# Tuning an antibody against excinuclease ABC subunit C

This site poses a problem of mixed charge. Arginines and glutamates crowd together on a short helix, with tyrosines and polar loops alongside, so an antibody must meet both positive and negative groups within a small area.

The target is excinuclease ABC subunit C from Bacteroidota, possibly just one domain of it. Every structure and binding outcome here comes from computation, not measurement.

Target sequence: MEYVVYILFSEKLNKYYVGYTNDLSERIERHNTSRSKYTSRGIPWKLLKVYPCKDRSEAVQLEKVIKGKGARRYMEDKK

Starting antibody Fv: VH: EVKLEESGGGLVQPGGSMKLSCVASGFDIDQYILNWVRQSPEKGLDWVAEIRDDFYDYVTHYAESVKGRFTISRDDSKNSVYLQMNNLRPEDTGIYYCTPTSWSLAYWGQGTLVTVSA VL: DVVMTQTPLSLPVSLGDQASISCRSSQSLLSSFGINVLHWFLQKPGQSPKLLIYKASNRASGVPERFSGSGSGTDFTLKISRVEAEDLGVYFCSQVLHSPRTFGGGTKLEIK

Predicted complex (target, then binder):
Amino acid sequence: MEYVVYILFSEKLNKYYVGYTNDLSERIERHNTSRSKYTSRGIPWKLLKVYPCKDRSEAVQLEKVIKGKGARRYMEDKK
Amino acid sequence: EVKLEESGGGLVQPGGSMKLSCVASGFDIDQYILNWVRQSPEKGLDWVAEIRDDFYDYVTHYAESVKGRFTISRDDSKNSVYLQMNNLRPEDTGIYYCTPTSWSLAYWGQGTLVTVSA
Amino acid sequence: DVVMTQTPLSLPVSLGDQASISCRSSQSLLSSFGINVLHWFLQKPGQSPKLLIYKASNRASGVPERFSGSGSGTDFTLKISRVEAEDLGVYFCSQVLHSPRTFGGGTKLEIK
């Protein structure tokens, strides 16, 4: 199963979110839809970057690296 | 391979309580909204409850018919989802499945039978 | 909640026949990415539902080519080009775009 690590940004919250998935379109749609006040925080979330991974294990490890370094810094270092 | 294993069902009297468990393997539940769905001859497939992931602060939602009686919870470190059912009624009888909300991971386990009968 | 309506409720066929099952939703299942988020499942007697078709038209792993899904928005169709004995059971559609998840009432495919 192919996985990606993705980075979202909310201008409303000025915050990054890092996650991984095997279905990026589903994940973006889900993060940007809400039926309650709690789940609408930060909408819209903008997709900034996608990193393809071979499998879940690689995605989990990469997610940890990005969260540890900080999403902005990680993206800048990979330019 | 993705696998979901529900357990904890059985025969219970009206007004009784029961806790269902679901263990997932082959994917991490921490990235998904998890659901309990039940199946009965009278109502077919019937959504019961959801618990959202960390992105949504683990918010829960319930079908109106079970609000105040059922509690969904999750333990992502054990890759597990639970359903505490209290004040059970005959209409709660059915096969209970856990399943993620996913456009591509549309898997069902074997389910666990809950029978509420005097 | 999004209402899913399946027709027919019962579909008697002879082996080798083509079968066609309809699923209609009360709201569009077309996502902002142009993906129709409707799934088809087959439940054989004594078994749990098994995924046949995801995102309206994609066959799940191991599903024979005689199964095809089509449709968009609110109207969807599952077709079986040549029914075999192993295809008998109850077919369900389900939408996953809108919360909560909702399901069709099922179509029983059976030998006449």
């Amino acid at each position: 199963m192919e996985y990606v690590v993705y980075i979202l940004f909310s201008e409303k919250l000025n915050k990054y979110y890092v996650g991984y998935t095997n279905d990026l379109s589903e994940r973006i749609e889900r993060h940007n839809t809400s039926r309650s006040k709690y789940t609408s925080r930060g909408i819209p979330w903008k997709l900034l970057k996608v990193y393809p991974c071979k499998d879940r294990s690689e995605a989990v490890q990469l997610e940890k690296v990005i969260k540890g370094k900080g999403a902005r810094r990680y993206m800048e270092d990979k330019k | 391979e993705v696998k979901l294993e529900e357990s904890g069902g059985g025969l219970v009297q009206p007004g009784g309580s029961m806790k269902l468990s679901c263990v997932a393997s082959g994917f991490d539940i921490d990235q998904y909204i998890l659901n309990w769905v039940r199946q009965s001859p009278e109502k077919g497939l019937d959504w019961v409850a959801e618990i959202r992931d960390d992105f949504y602060d683990y918010v829960t939602h319930y079908a109106e018919s079970v609000k105040g009686r059922f509690t969904i919870s999750r333990d992502d470190s054990k890759n597990s989802v639970y359903l505490q059912m209290n004040n059970l009624r005959p209409e709660d009888t059915g096969i209970y499945y856990c399943t993620p909300t996913s456009w591509s991971l549309a898997y069902w386990g074997q389910g666990t039978l809950v029978t509420v009968s005097a | 909640d999004v209402v899913m309506t399946q027709t027919p409720l019962s579909l008697p066929v002879s082996l080798g026949d083509q079968a066609s099952i309809s699923c209609r939703s009360s709201q569009s299942l077309l996502s902002s990415f142009g993906i129709n988020v409707l799934h088809w499942f087959l439940q054989k007697p004594g078994q749990s539902p098994k995924l046949l078709i995801y995102k309206a038209s994609n066959r799940a792993s191991g599903v024979p080519e005689r199964f095809s899904g089509s449709g968009s928005g609110t109207d969807f169709t599952l077709k079986i080009s040549r029914v075999e004995a192993e295809d008998l059971g109850v077919y369900f559609c389900s939408q996953v775009l809108h919360s909560p998840r909702t399901f069709g009432g099922g179509t029983k495919l059976e030998i006449k």

Numbering runs sequentially along each chain. Antibody residues are marked heavy-chain or light-chain, and each mutant is compared with the baseline, the best design so far.

## 1. What does a hydroxyl do at light-chain position 33?

Light-chain Phe33, in CDR-L1, rests against Ser25 and Ile28 on the target's helix. Phe33Tyr is predicted to be damaging. The mutant has no reliable pose, but a polar hydroxyl may be awkward to bury beside the isoleucine.

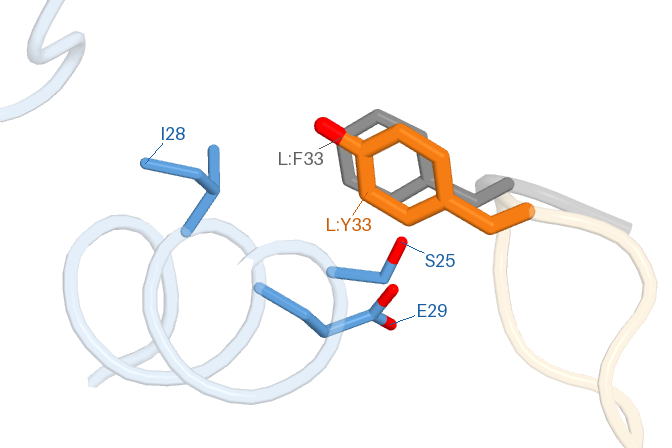
Light-chain Phe33Tyr with target Ser25, Ile28 and Glu29; in close-ups, old side chains are gray, new ones orange and target residues blue. The close-ups each come from a single predicted structure, whose polar contacts are dashed; the text counts only contacts that most of the models share.

## 2. What if an acid accompanies that tyrosine?

This mutant combines light-chain Phe33Tyr with heavy-chain Phe27Glu, in CDR-H1, where the phenylalanine only grazes target Arg56. The pair ranks lower, again without a dependable pose. Since the tyrosine is unfavorable alone, the glutamate's contribution is unknown.

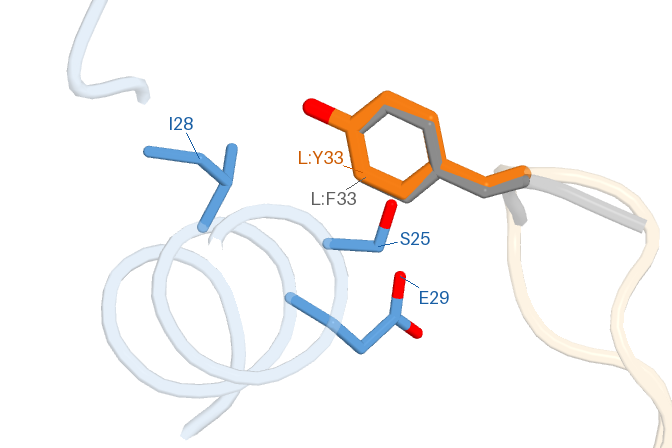
Light-chain Phe33Tyr with target Ser25, Ile28 and Glu29.

## 3. Does reach matter at heavy-chain position 57?

Heavy-chain Asp57Glu lengthens a CDR-H2 acid that just brushes target Arg41. The mutation is predicted to be tolerated, with little change in rank. The glutamate finds no lasting partner, suggesting that the original contact matters little. The baseline stays.

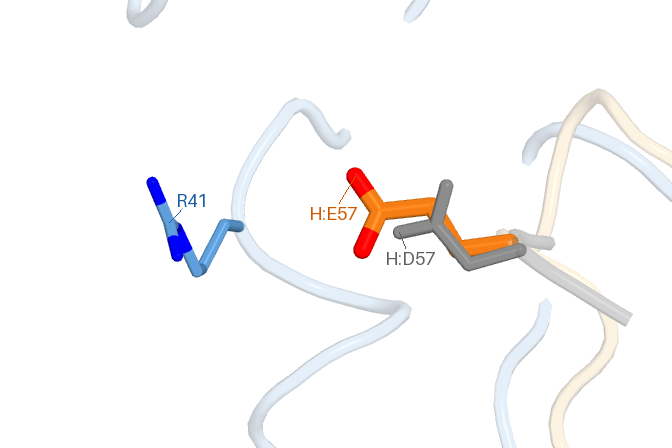
Heavy-chain Asp57Glu with target Arg41.

## 4. How does tyrosine fare at heavy-chain position 27?

Heavy-chain Phe27Tyr adds a hydroxyl to the ring that skims target Arg56. The prediction is essentially level, so the baseline keeps phenylalanine. Tyrosine makes the same glancing contact, and a new hydrogen bond from heavy-chain Gln31 to target Glu63 brings no evident benefit.

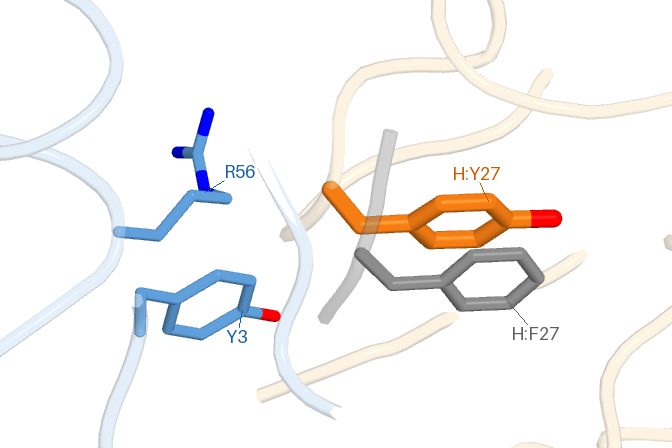
Heavy-chain Phe27Tyr with target Tyr3 and Arg56.

## 5. What happens without the light-chain lysine at 55?

Light-chain Lys55, in CDR-L2, forms a salt bridge with Asp23 in a target loop. Lys55Gly is expected to reduce affinity. No trustworthy pose emerges, though losing the charge pair and loosening the backbone are both plausible causes.

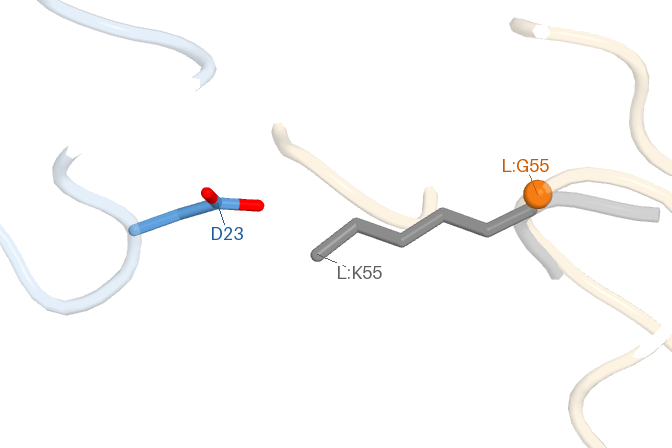
Light-chain Lys55Gly, laid onto the earlier design's pose, with target Asp23.

## 6. What does reversing a charge in CDR-H2 do?

Heavy-chain Arg52Asp replaces an arginine that has no consistent contact with the target. The modelled interface improves, and this mutant becomes the baseline.

The aspartate forms salt bridges with target Arg30 and Arg35, so likely repulsion has given way to attraction. Its neighbors adjust too: heavy-chain Asp53 pairs with target Arg27, heavy-chain Ile33 meets target Arg35, and the hydrogen bond to target Tyr20 passes from heavy-chain Asp28 to Asp30.

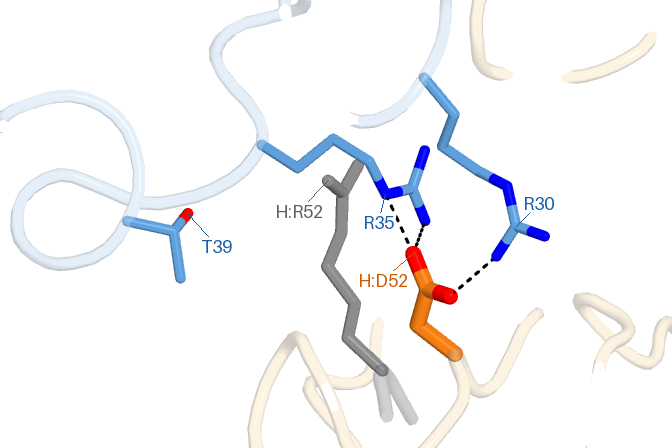
Heavy-chain Arg52Asp with target Arg30, Arg35 and Thr39.

## 7. How do a leucine and a histidine fare together?

Heavy-chain Phe55Leu alters a CDR-H2 ring lying against target Tyr17, His31 and Trp45. Light-chain Ser31His enlarges a CDR-L1 residue in faint contact with target Glu29. The mutant comes out far behind in the prediction. With no credible pose and neither mutation tested alone, the loss cannot be assigned to either.

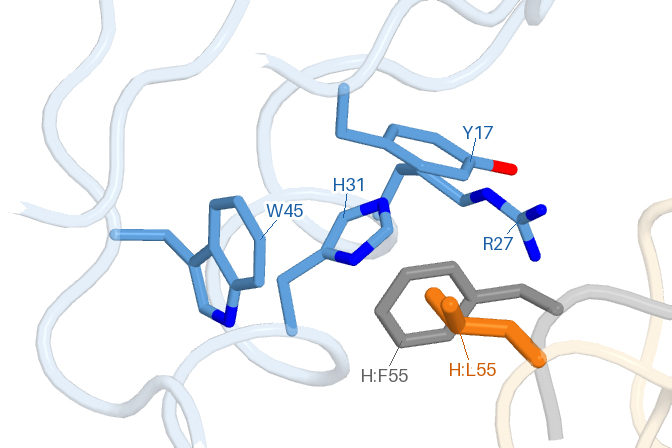
Heavy-chain Phe55Leu with target Tyr17, Arg27, His31 and Trp45.

## 8. Does one carbon matter at heavy-chain position 33?

Heavy-chain Ile33Val trims a CDR-H1 side chain that lies against target Arg30 and Arg35. The mutant ranks about the same, and isoleucine stays. Valine still reaches Arg30 but lets go of Arg35, which suggests that the latter contact is dispensable.

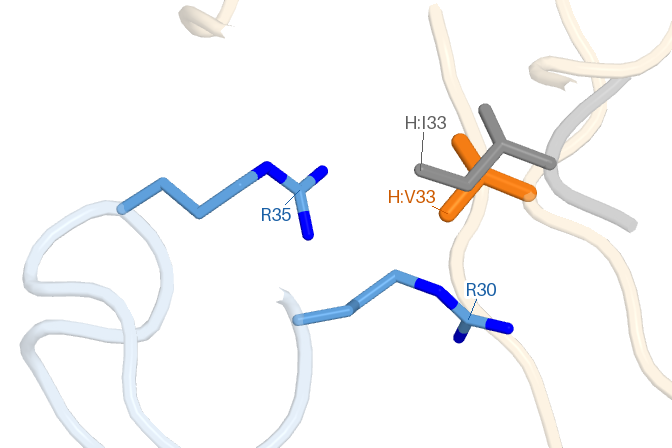
Heavy-chain Ile33Val with target Arg30 and Arg35.

## 9. What follows when CDR-H2 gives up two rings?

Heavy-chain Phe55Ala removes the ring beside target Tyr17, His31 and Trp45. Heavy-chain Tyr56Gln replaces one that leans on target Arg30, Arg35 and Thr39 and hydrogen bonds to the backbone of His31. Together they are predicted to be advantageous, and both enter the baseline.

The alanine only skims the target, while the glutamine hydrogen bonds to target Ser34 and heavy-chain Val59 settles against target Ser36. Heavy-chain Ile33 and Asp52 lose touch with target Arg35, and heavy-chain Ser104 loses its hydrogen bond to target Asp23. Slimmer side chains may fit this polar loop better, though neither mutation can be credited alone.

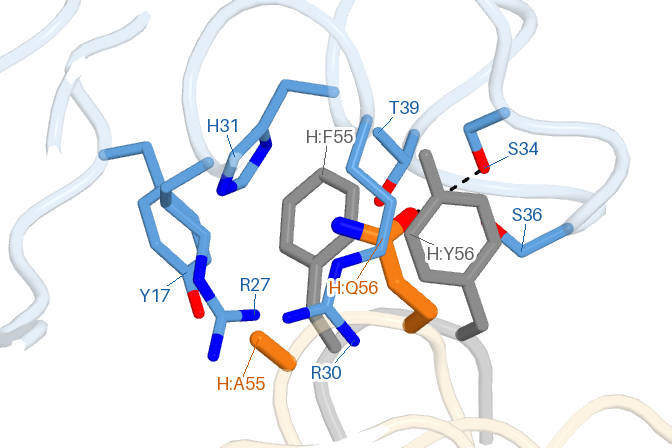
Heavy-chain Tyr56Gln and Phe55Ala with target Tyr17, Arg27, Arg30, His31, Ser34, Ser36 and Thr39.

## 10. What does a ring do in CDR-L3?

Light-chain Ser99Tyr replaces a residue that hydrogen bonds to target Arg35 through both backbone and side chain. The modelled interface deteriorates sharply. The pose is too uncertain to read, but tyrosine may be too large to fit where serine does.

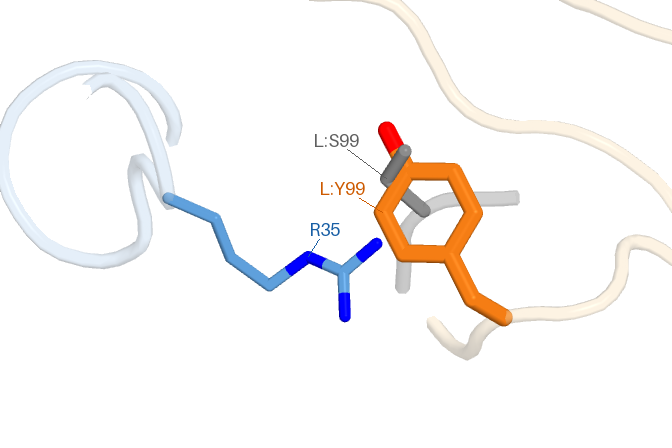
Light-chain Ser99Tyr with target Arg35.

## 11. What comes of replacing a polar residue on each chain?

Heavy-chain Asp30Leu removes a CDR-H1 acid that hydrogen bonds to target Tyr20 and pairs with Arg56. Light-chain Ser32His replaces a CDR-L1 serine hydrogen bonded to target Glu29. The combination ranks lower.

Histidine preserves the bonds to Glu29 and adds packing. Leucine makes only slight contact with the aspartate's partners, and heavy-chain Gln31 loses a hydrogen bond to target Arg27. The missing acid is the likelier cause, although it is not tested separately.

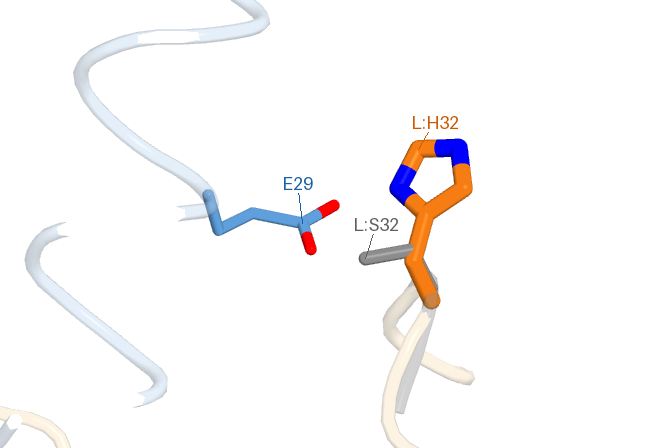
Light-chain Ser32His with target Glu29.

## 12. How does arginine behave at heavy-chain position 31?

Heavy-chain Gln31, in CDR-H1, packs against target Tyr20, hydrogen bonds to it and to Arg27, and makes backbone hydrogen bonds with target Arg27 and Arg30. Gln31Arg is expected to enhance affinity and is carried forward.

Arginine keeps the packing and backbone bonds, but drops the side-chain hydrogen bonds and puts a positive charge near target Arg27. These contacts do not explain the gain.

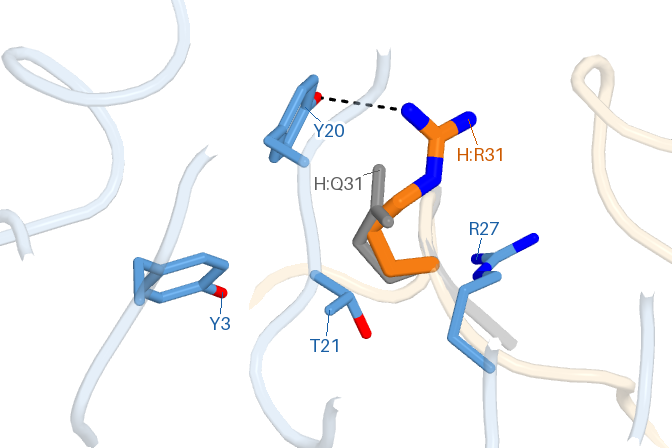
Heavy-chain Gln31Arg with target Tyr3, Tyr20, Thr21 and Arg27.

## 13. What does glycine do at heavy-chain position 53?

Heavy-chain Asp53Gly removes the CDR-H2 acid that bridges target Arg27 and Arg30. The mutant ranks far lower.

Glycine scarcely reaches Arg30, and heavy-chain Gln56 loses its bond to target Ser34. Heavy-chain Ala55 now packs against target Tyr17, and heavy-chain Arg31 pairs with target Glu63 while nearing the like-charged Lys67. The aspartate probably anchors the loop by balancing the helix's arginines.

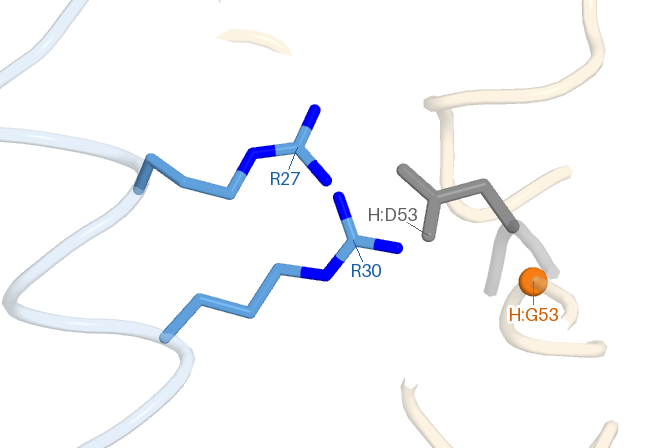
Heavy-chain Asp53Gly with target Arg27 and Arg30.

## 14. How does an unbranched chain fare at heavy-chain position 33?

Heavy-chain Ile33Met gives a longer, more flexible side chain to a position resting on target Arg30. It comes out behind in the prediction. Methionine touches the same arginine, so the contacts offer no explanation. Given the earlier tolerance of valine, a compact, branched shape may be preferred.

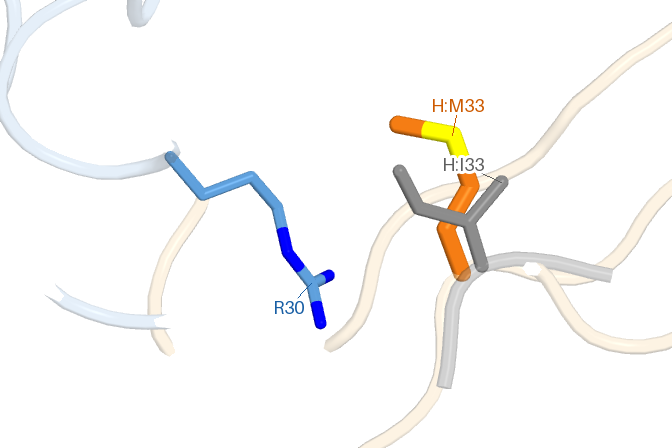
Heavy-chain Ile33Met with target Arg30.

## 15. What does leucine do at heavy-chain position 32?

Heavy-chain Tyr32, in CDR-H1, hydrogen bonds to Asn22 in a target loop. Tyr32Leu is predicted to be severely damaging.

Leucine cannot make that bond and only grazes target Arg30. Heavy-chain Arg31 again sits by target Glu63 and Lys67, and heavy-chain Glu50 pairs with target Arg35, but these new contacts do not compensate. The tyrosine's ring, hydroxyl or both probably help position the loop.

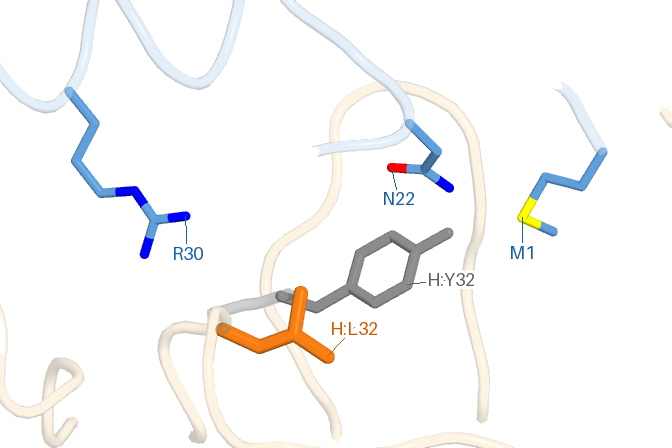
Heavy-chain Tyr32Leu with target Met1, Asn22 and Arg30.

## The resulting design

The best design is mutant 12, which carries heavy-chain Gln31Arg, Arg52Asp, Phe55Ala and Tyr56Gln with the original light chain. It ranks far above the start, and its predicted interface is moderately confident.

Final sequence: VH: EVKLEESGGGLVQPGGSMKLSCVASGFDIDRYILNWVRQSPEKGLDWVAEIDDDAQDYVTHYAESVKGRFTISRDDSKNSVYLQMNNLRPEDTGIYYCTPTSWSLAYWGQGTLVTVSA VL: DVVMTQTPLSLPVSLGDQASISCRSSQSLLSSFGINVLHWFLQKPGQSPKLLIYKASNRASGVPERFSGSGSGTDFTLKISRVEAEDLGVYFCSQVLHSPRTFGGGTKLEIK

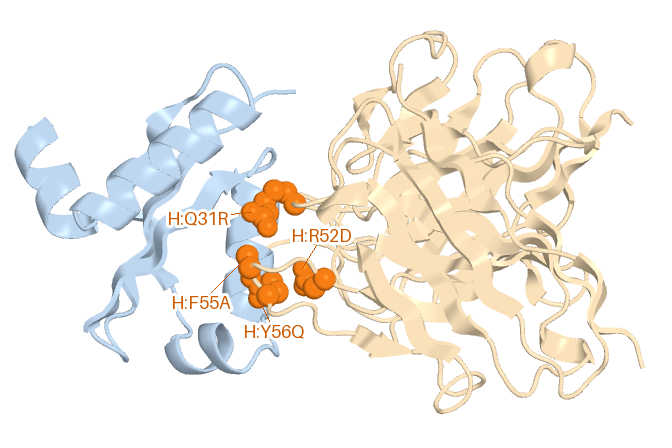
The whole final complex, with the target pale blue, the antibody pale orange and side chains that differ from the start as orange spheres.

## What this target wants

The predictions favor acids facing the target's arginines: heavy-chain Asp52 against Arg30, and Asp53 against both Arg27 and Arg30. Heavy-chain Asp28 and Asp30 pair with target Arg56, though neither is tested alone. Charge matching is not the whole story, since arginine is preferred to glutamine at heavy-chain 31, against target Tyr20.

Around these charges, the models favor tyrosine at heavy-chain 32 for target Asn22, isoleucine or valine at heavy-chain 33, and alanine with glutamine at heavy-chain 55 and 56. Light-chain Phe33 and the untested heavy-chain Trp103 cover the helix near target Ser25, while light-chain Ser32 hydrogen bonds to target Glu29. Light-chain Lys55 and Ser99 appear worth keeping, although their earlier contacts are not evident in the final model.

On the heavy chain, the predictions argue against leucine at 32, methionine at 33, arginine at 52 and glycine at 53. On the light chain, they disfavor glycine at 55 and tyrosine at either 33 or 99.